# Editing a minibinder against a DUF86 domain-containing protein

The target was a DUF86 domain-containing protein from the Parcubacteria group.

Target sequence: MTYDELFIRVKMKALNGYRKEIENFLKMSDDEILNDEIGKIHIGERVFQLAVDAVIDINQHIMRELDLKGAEDPQGAFYILGDEKIIPGEFAFNMAPVVSVRNRLVHGYDTFDKSLFLRNLRKGYPHFEEYLKHINEFLDKGNLK

Starting binder sequence: MPLTPEEERMRAYRLERIKRLYEQAEKAIETGDVDKFIWDVNVAIIDLREAGYEDYEAYIEMLRELAEEVLRKAEERQ

Computed backbone of the complex, before any changes:
């Protein structure tokens, strides 16, 4: 196992932890999460941000190890990994804009619909597990050795 | 000023996403699954704004109008 494969697997473990934190957070009802006086929605937003940041780190590390260039934008790294068949192209295309959602949460734009975010988080958080599966399959092929 | 190869690739993916949203609009109306469609439109708008190119303003307006039309037609069907 190379140092960079070890780094990626450490980040994968962190991402899986964030995925489990999202799952636990989602055990609360929508009413409890959206009660603005407690601010529980911010827990979900922060853990989502941490999960996306782990994905970005993994993508960038793979890009670096394979000497893949042309992605200064973290979203662009998704498209390159899809084009290089490191992860399935359709999955990469569908997941790539999550970077822009993460950027919006960091910047605090006032037009962000928290209720819609929550509903889509409930439907979409399994994509982090699917991502981990794809990266694990890639690493198991020994392409980074 | 000409776009770099990365900027060209990013532009192509953004236009493809817009195209797919137009193709998915009728399905969203038929199934009533408008929440996911509206989220996908909102994500596309966020992405275009984050990129910041002036000519994307027209695409943003097109997507807003598309979302409004889908919501209206989905309500009429019910």

All structures and binding outcomes here were computed, and none was measured experimentally.

## Trial 1: R14V

R14V gave a binder predicted to hold the target far more loosely than the starting sequence did. The binder's Arg14, in helix 1, had only grazed the target's Asp73 and Gln75, yet with valine the complex could not be modelled reliably. Such marginal contacts did not explain the loss, although valine's low helix propensity may have contributed. The starting design remained the parent sequence.

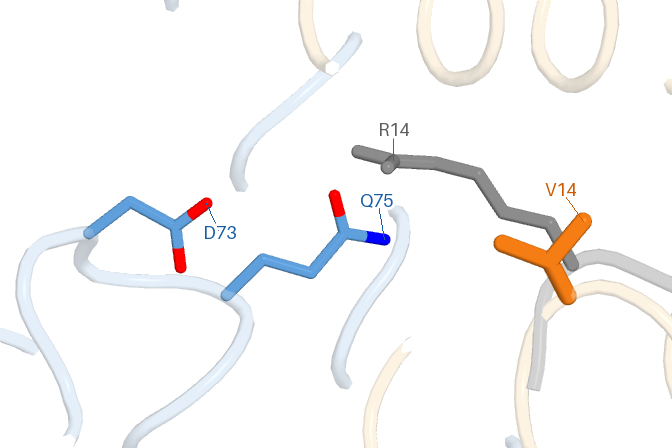
R14V near the target's Asp73 and Gln75, with the old side chain in gray, the new one in orange and target residues in blue. Only one of the repeated predictions is pictured each time, with dashes for its possible hydrogen bonds; the text counts only contacts that most of the models share.

## Trial 2: W39F

W39F registered a large gain in predicted affinity. In helix 2 of the binder, Trp39 had rested against the target's Val101, Phe112, Leu116, Phe117 and Asn120, whereas Phe39 lay against Asn120, Lys123 and Gly124. The binder's Lys36, Asn42 and Ile46 also picked up the target's Lys123, Leu116 and Val101, respectively. The smaller ring probably let the helix settle more snugly. W39F was carried forward.

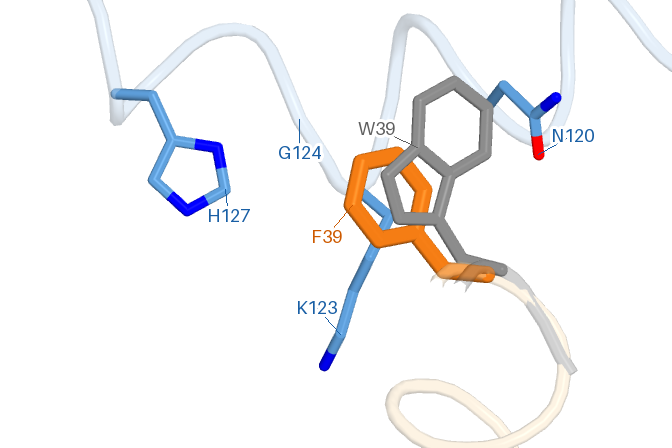
W39F with the target's Asn120, Lys123, Gly124 and His127, the old binder overlaid on the new pose.

## Trial 3: F39I

The modelled consequence of F39I was essentially preserved binding. The binder's Ile39 kept the target's Asn120 and Lys123 but no longer reached Gly124. Binder Lys36 also lost target Lys123, and binder Glu50 lost a salt bridge to target Arg104. A sizeable aliphatic group could apparently stand in for the ring, but offered no advantage, so Phe39 stayed.

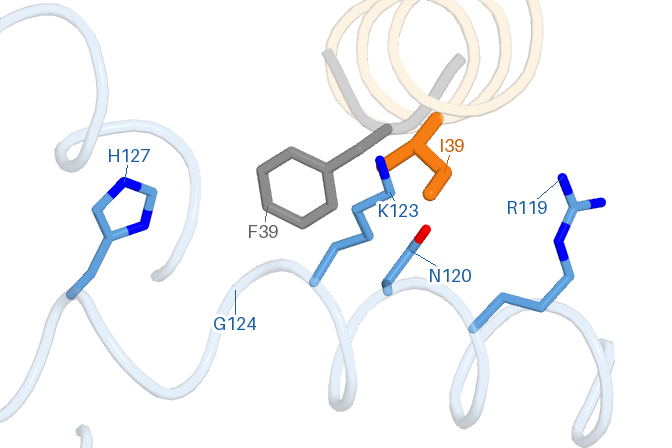
F39I beside the target's Asn120, Lys123 and Gly124.

## Trial 4: E6Y

The model suggested that E6Y enhanced recognition of the target. The binder's Glu6, in helix 1, had touched Ala71 in a target loop and hydrogen-bonded to the backbone of Glu72 and Asp73. Tyr6 covered that loop from Gly70 to Asp73, bonding to the Glu72 backbone and to Asp73. Binder Met10 gained target Gly76, while binder Arg9 lost its bond to the target's Gly70 backbone. A neutral ring with a hydroxyl plausibly suited this acidic loop better than another carboxylate. E6Y joined the parent sequence.

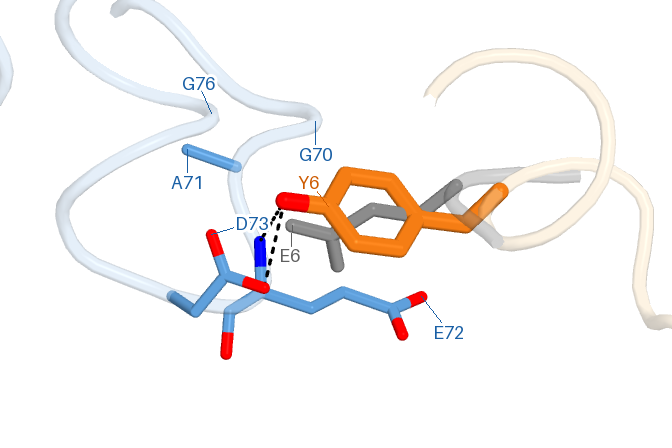
E6Y with the target's Gly70, Ala71, Glu72 and Asp73.

## Trial 5: R17K

With R17K, predicted binding suffered greatly. The binder's Arg17, in helix 1, had hydrogen-bonded to the target's Tyr79 and Phe93 backbone while lying against Phe93 and Pro97. Lysine retained only the Phe93 packing, and the binder's Ile46 and Glu50 lost contact with the target's Ser100 and Asn103, respectively. Since the charge was unchanged, the site seemed to need the reach and multiple donors of the flat guanidinium group. Arg17 was retained.

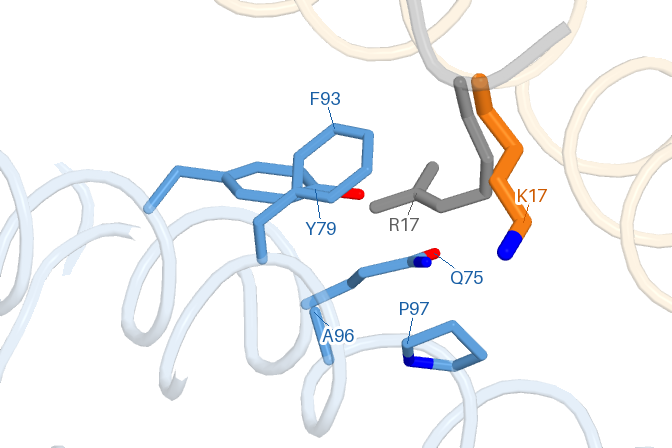
R17K among the target's Tyr79, Phe93 and Pro97.

## Trial 6: Y6R

Y6R produced a looser predicted binder than the parent sequence. The binder's Arg6 touched the target's Asp73 and formed a salt bridge with it, but gave up tyrosine's packing on Gly70, Ala71 and Glu72, along with the backbone hydrogen bond. Complementing the loop's charge was apparently worth less than covering its surface. The edit was dropped.

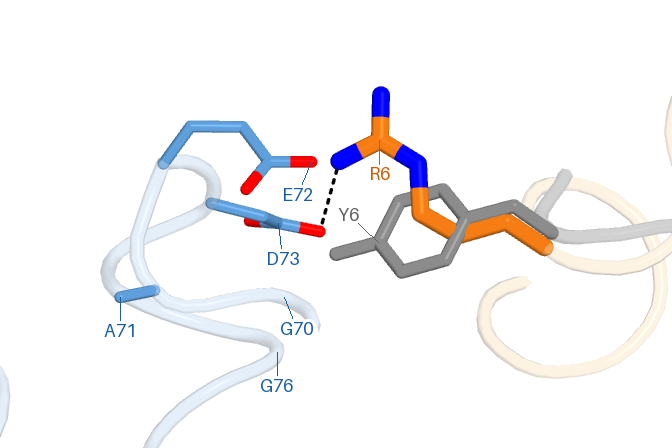
Y6R beside the target loop from Gly70 to Asp73.

## Trial 7: E50N

E50N came back with a predicted loss of affinity. The binder's Glu50, in helix 2, had touched the target's Ser100 and Asn103 and hydrogen-bonded to His107. The shorter Asn50 reached only Ser100, packing there and bonding to its backbone. Reduced reach was a likely cause, and removing a negative charge near the target's Arg104 may have added to it. Glu50 stayed.

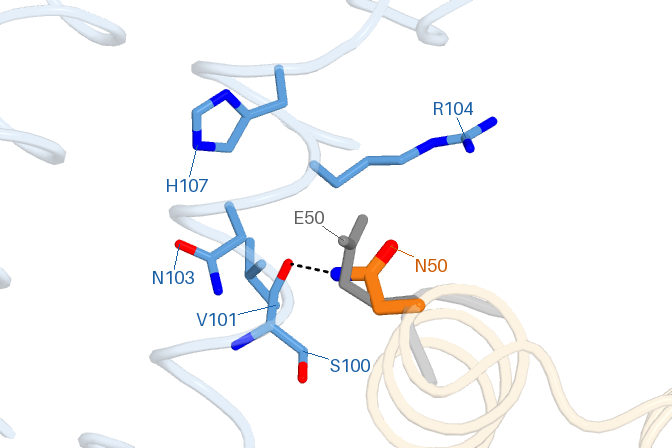
E50N with the target's Ser100, Asn103, Arg104 and His107.

## Trial 8: V43I+R49E

The computed consequence of V43I+R49E, both in helix 2, was strengthened binding. The binder's Ile43 sat on the target's Pro97, as valine had. Binder Arg49 had placed a positive charge close to target Arg104, and Glu49 turned that encounter into a salt bridge. Binder Glu50 meanwhile lost target Asn103. The charge reversal was the more obvious explanation, but neither edit was tested alone, so the credit could not be assigned. Both were carried forward.

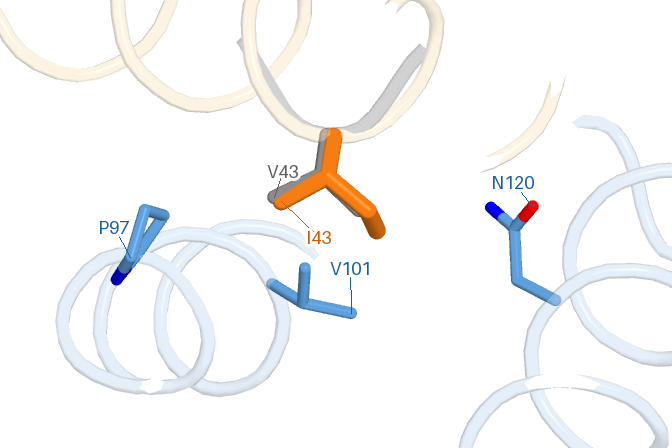
V43I with the target's Pro97, Val101 and Asn120.

## Trial 9: I46Y

The model indicated that I46Y hindered recognition of the target. The binder's Ile46, in helix 2, had nestled against the target's Ser100, Val101 and Arg104. Tyrosine exchanged Val101 for Asn103, and the binder moved. Salt bridges appeared elsewhere, but the binder's Tyr6, Met10 and Phe39 lost packing against the target's Asp73, Gln75 and Lys123, respectively. The ring was probably too bulky for the original seating, and the parent sequence kept Ile46.

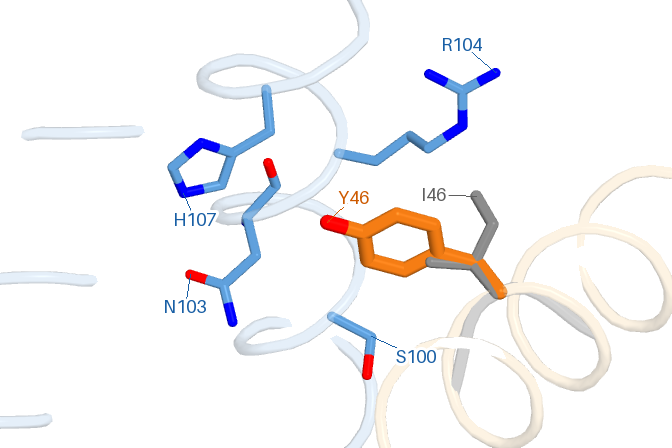
I46Y with the target's Ser100, Asn103 and Arg104, the old binder overlaid on the new pose.

## Trial 10: Y13I

With Y13I, predicted binding was largely unaffected. In helix 1, the binder's Ile13 preserved tyrosine's packing against the target's Tyr79 and Phe93 but could not hydrogen-bond to Asp83. Among several shifts elsewhere, binder Arg9 formed a salt bridge with that aspartate. Either hydrophobic packing was the main job at position 13, or the new bridge compensated. Tyr13 remained in the parent sequence.

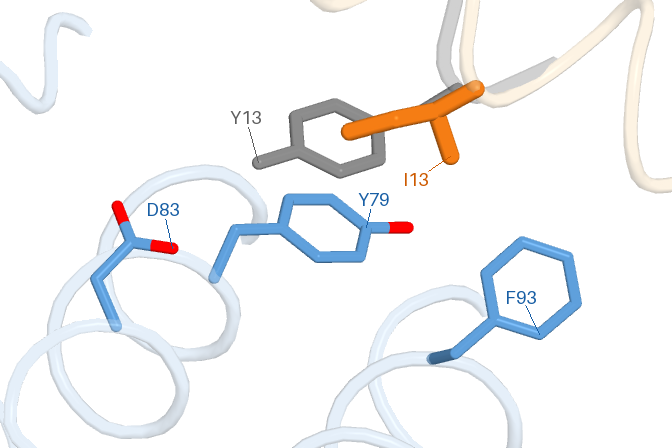
Y13I beside the target's Tyr79, Asp83 and Phe93.

## Trial 11: F39W

F39W restored the starting residue and gave a looser predicted binder than the parent sequence. The binder's Phe39 by now touched the target's His127 as well as Asn120, Lys123 and Gly124. Tryptophan lost His127, and binder Lys36 came off target Lys123. As in trial 2, the larger ring seemed a poorer fit against this target helix. The reversion was discarded.

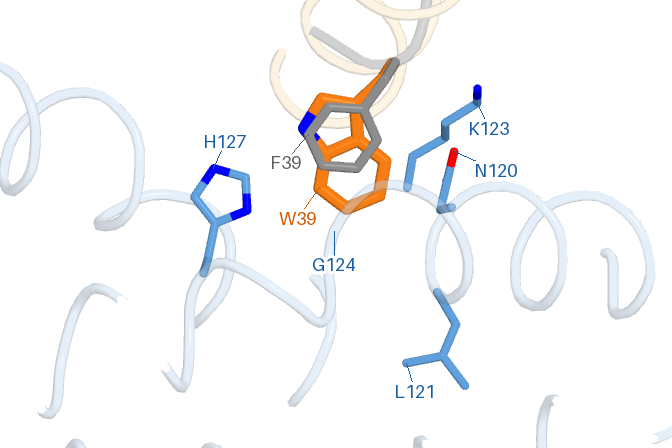
F39W with the target's Asn120, Lys123, Gly124 and His127.

## Trial 12: M1G

M1G registered no appreciable change in predicted affinity. Neither methionine nor glycine at the binder's N-terminus made lasting contact with the target, so there was presumably little to gain or lose. The parent sequence was unchanged.

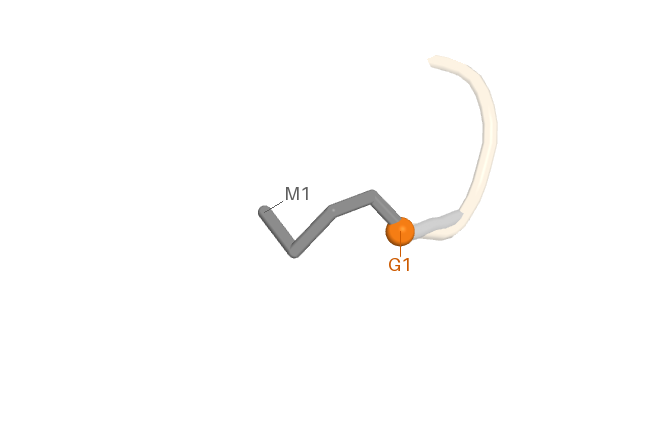
M1G, with no target residue near enough to be drawn.

## Trial 13: Y13S+E50S

The predicted consequence of Y13S+E50S was weakened binding. The binder's Ser13 still touched the target's Tyr79 but lost Phe93 and the Asp83 hydrogen bond. Binder Ser50 kept target Ser100 but lost both packing and a salt bridge with Arg104. Binder Arg9 again paired with target Asp83. Both edits removed contacts, so either or both could have been responsible, and neither was kept.

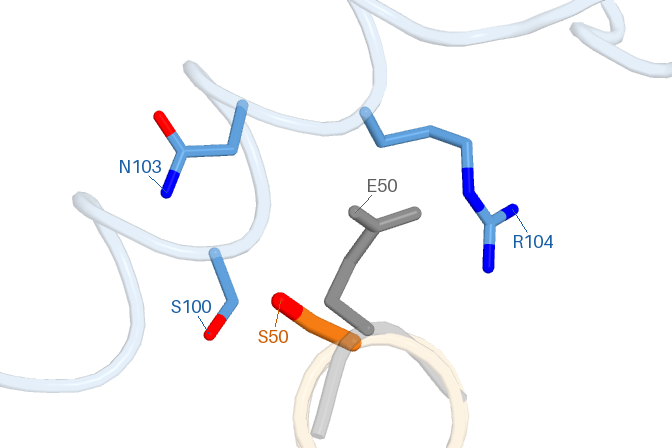
E50S near the target's Ser100, Asn103 and Arg104.

## Trial 14: I46Q

The model suggested that I46Q impaired recognition of the target. The binder's Gln46 hydrogen-bonded to the target's Ser100 backbone and Arg104, in place of isoleucine's packing on those residues and Val101. The binder shifted, and its Tyr6 lost the target's Ala71 and Glu72 while gaining Ile80. Together with I46Y, this implied that a compact hydrophobic side chain here helped position the whole binder. Ile46 stayed.

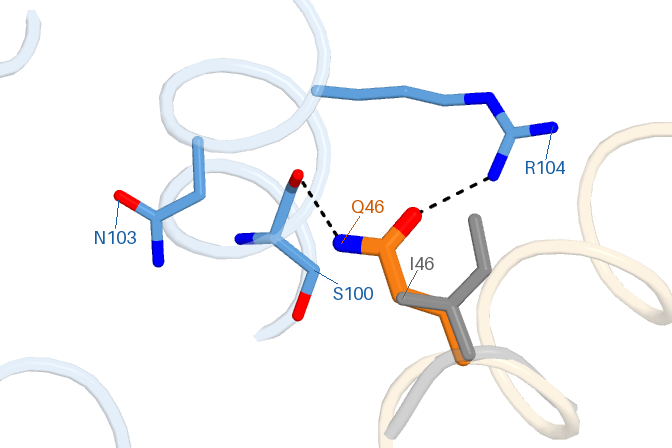
I46Q with the target's Ser100, Asn103 and Arg104, the old binder overlaid on the new pose.

## Trial 15: Y6F

With Y6F, modelled binding suffered. The binder's Phe6 still covered the target loop from Gly70 to Asp73 and even reached Gly76, but the hydrogen bonds to Glu72 and Asp73 disappeared. The binder's Met10 and Lys36 also lost the target's Gly76 and Lys123, respectively. Because the edit removed only a hydroxyl, tyrosine's value appeared to depend on hydrogen bonding as well as packing. Tyr6 was retained.

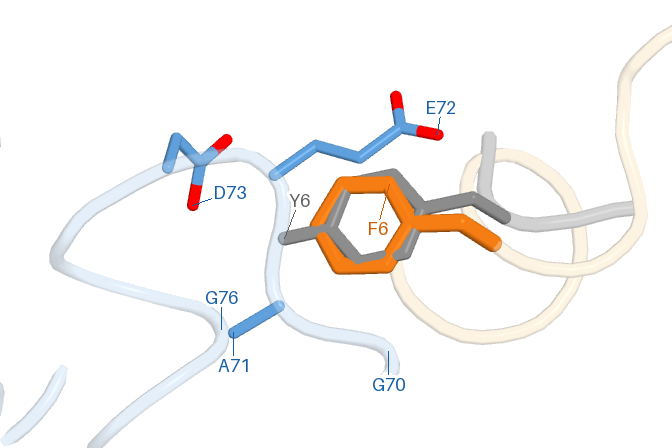
Y6F with the target's Gly70, Ala71, Glu72, Asp73 and Gly76.

## Trial 16: Y13I+I46V

Y13I+I46V yielded a binder predicted to be about as tight as the parent sequence. The binder's Ile13 behaved as in trial 10, holding the target's Tyr79 and Phe93 while binder Arg9 took over target Asp83. Binder Val46 maintained isoleucine's contacts with the target's Ser100, Val101 and Arg104. Since Y13I alone had been neutral, valine seemed to be tolerated too, probably because it shares isoleucine's branched, nonpolar shape. Neither edit was adopted.

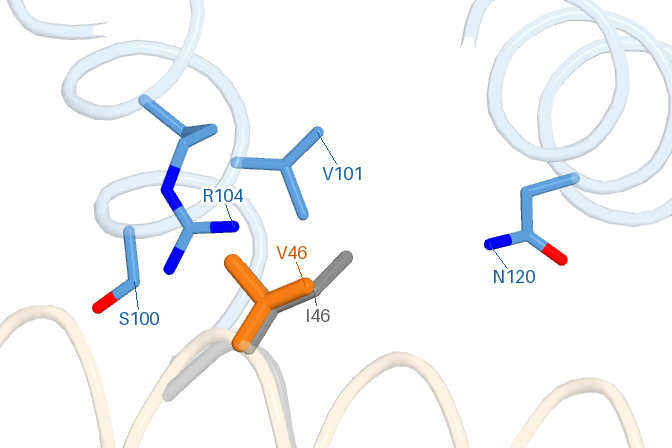
I46V beside the target's Ser100, Val101 and Arg104.

## Trial 17: F39T

F39T showed a loss in predicted affinity. The binder's Thr39 touched the target's Asn120 and Lys123 but missed Gly124 and His127. Binder Lys36 lost target Lys123, while binder Ile43 gained target Val101. In an earlier parent sequence, Ile39 had touched the same residues as Thr39 without penalty, so contacts alone did not explain the drop. Threonine may have been too small or too polar. Phe39 stayed.

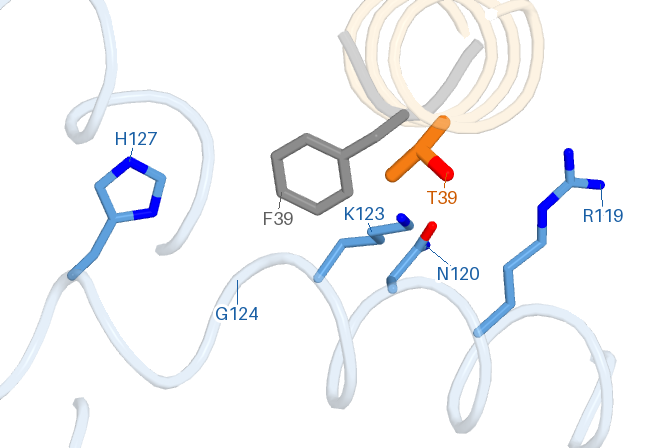
F39T near the target's Asn120, Lys123, Gly124 and His127.

## Trial 18: R9L+F39I

The computed consequence of R9L+F39I was weaker binding. In helix 1, the binder's Arg9 had been hydrogen-bonded to the target's Gly70 backbone, whereas leucine found no stable partner. Binder Ile39 touched the target's Arg119, Asn120 and Lys123 but lost Gly124 and His127. The neutral result of trial 3 cast suspicion on R9L, although the parent sequence had since changed and R9L was never tested alone. Both edits were dropped.

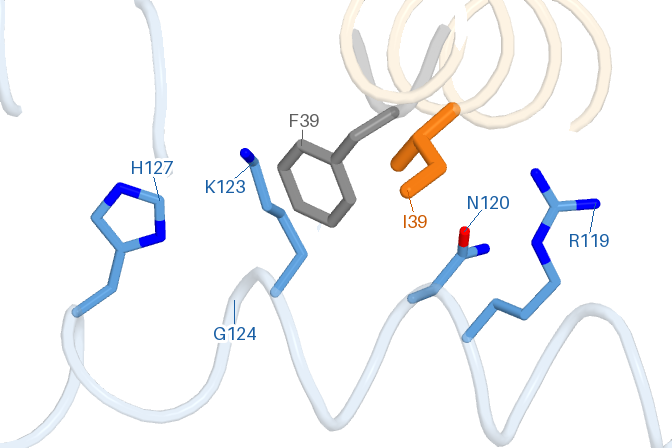
F39I with the target's Arg119, Asn120, Lys123, Gly124 and His127.

## The final design and what the target favored

The best design was E6Y+W39F+V43I+R49E. It was predicted to bind far better than the starting sequence, with a confidently modelled interface.

Final binder sequence: MPLTPYEERMRAYRLERIKRLYEQAEKAIETGDVDKFIFDVNIAIIDLEEAGYEDYEAYIEMLRELAEEVLRKAEERQ

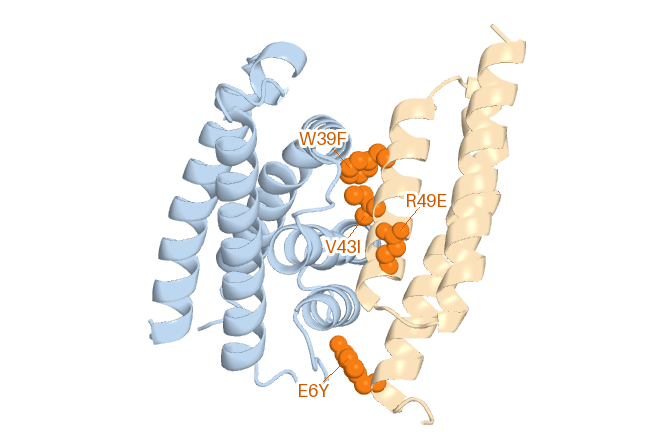
The whole final complex, with the target in pale blue, the binder in pale orange and side chains that differ from the start as orange spheres.

On binder helix 1, the predictions favored tyrosine at position 6, whose ring and hydroxyl suited the target's Gly70 to Asp73 loop better than glutamate, arginine or phenylalanine. They strongly favored arginine over lysine at binder position 17, against the target's Tyr79, Phe93 and Pro97. Binder position 13 accepted either tyrosine or isoleucine over the target's Tyr79 and Phe93.

On binder helix 2, they favored a medium-sized hydrophobic residue at position 39, facing the target's Asn120 and Lys123: phenylalanine, with isoleucine comparable when tried alone. Binder position 46 called for a compact, branched hydrophobe, isoleucine or probably valine, against the target's Ser100, Val101 and Arg104. The best design also offered that arginine glutamates at binder positions 49 and 50, although Glu49 was only tested together with Ile43.

The predictions argued against giving the binder tryptophan or threonine at 39, tyrosine or glutamine at 46, asparagine at 50, or serines at both 13 and 50. They also strongly disfavored valine at binder position 14, even though the original arginine made little contact with the target.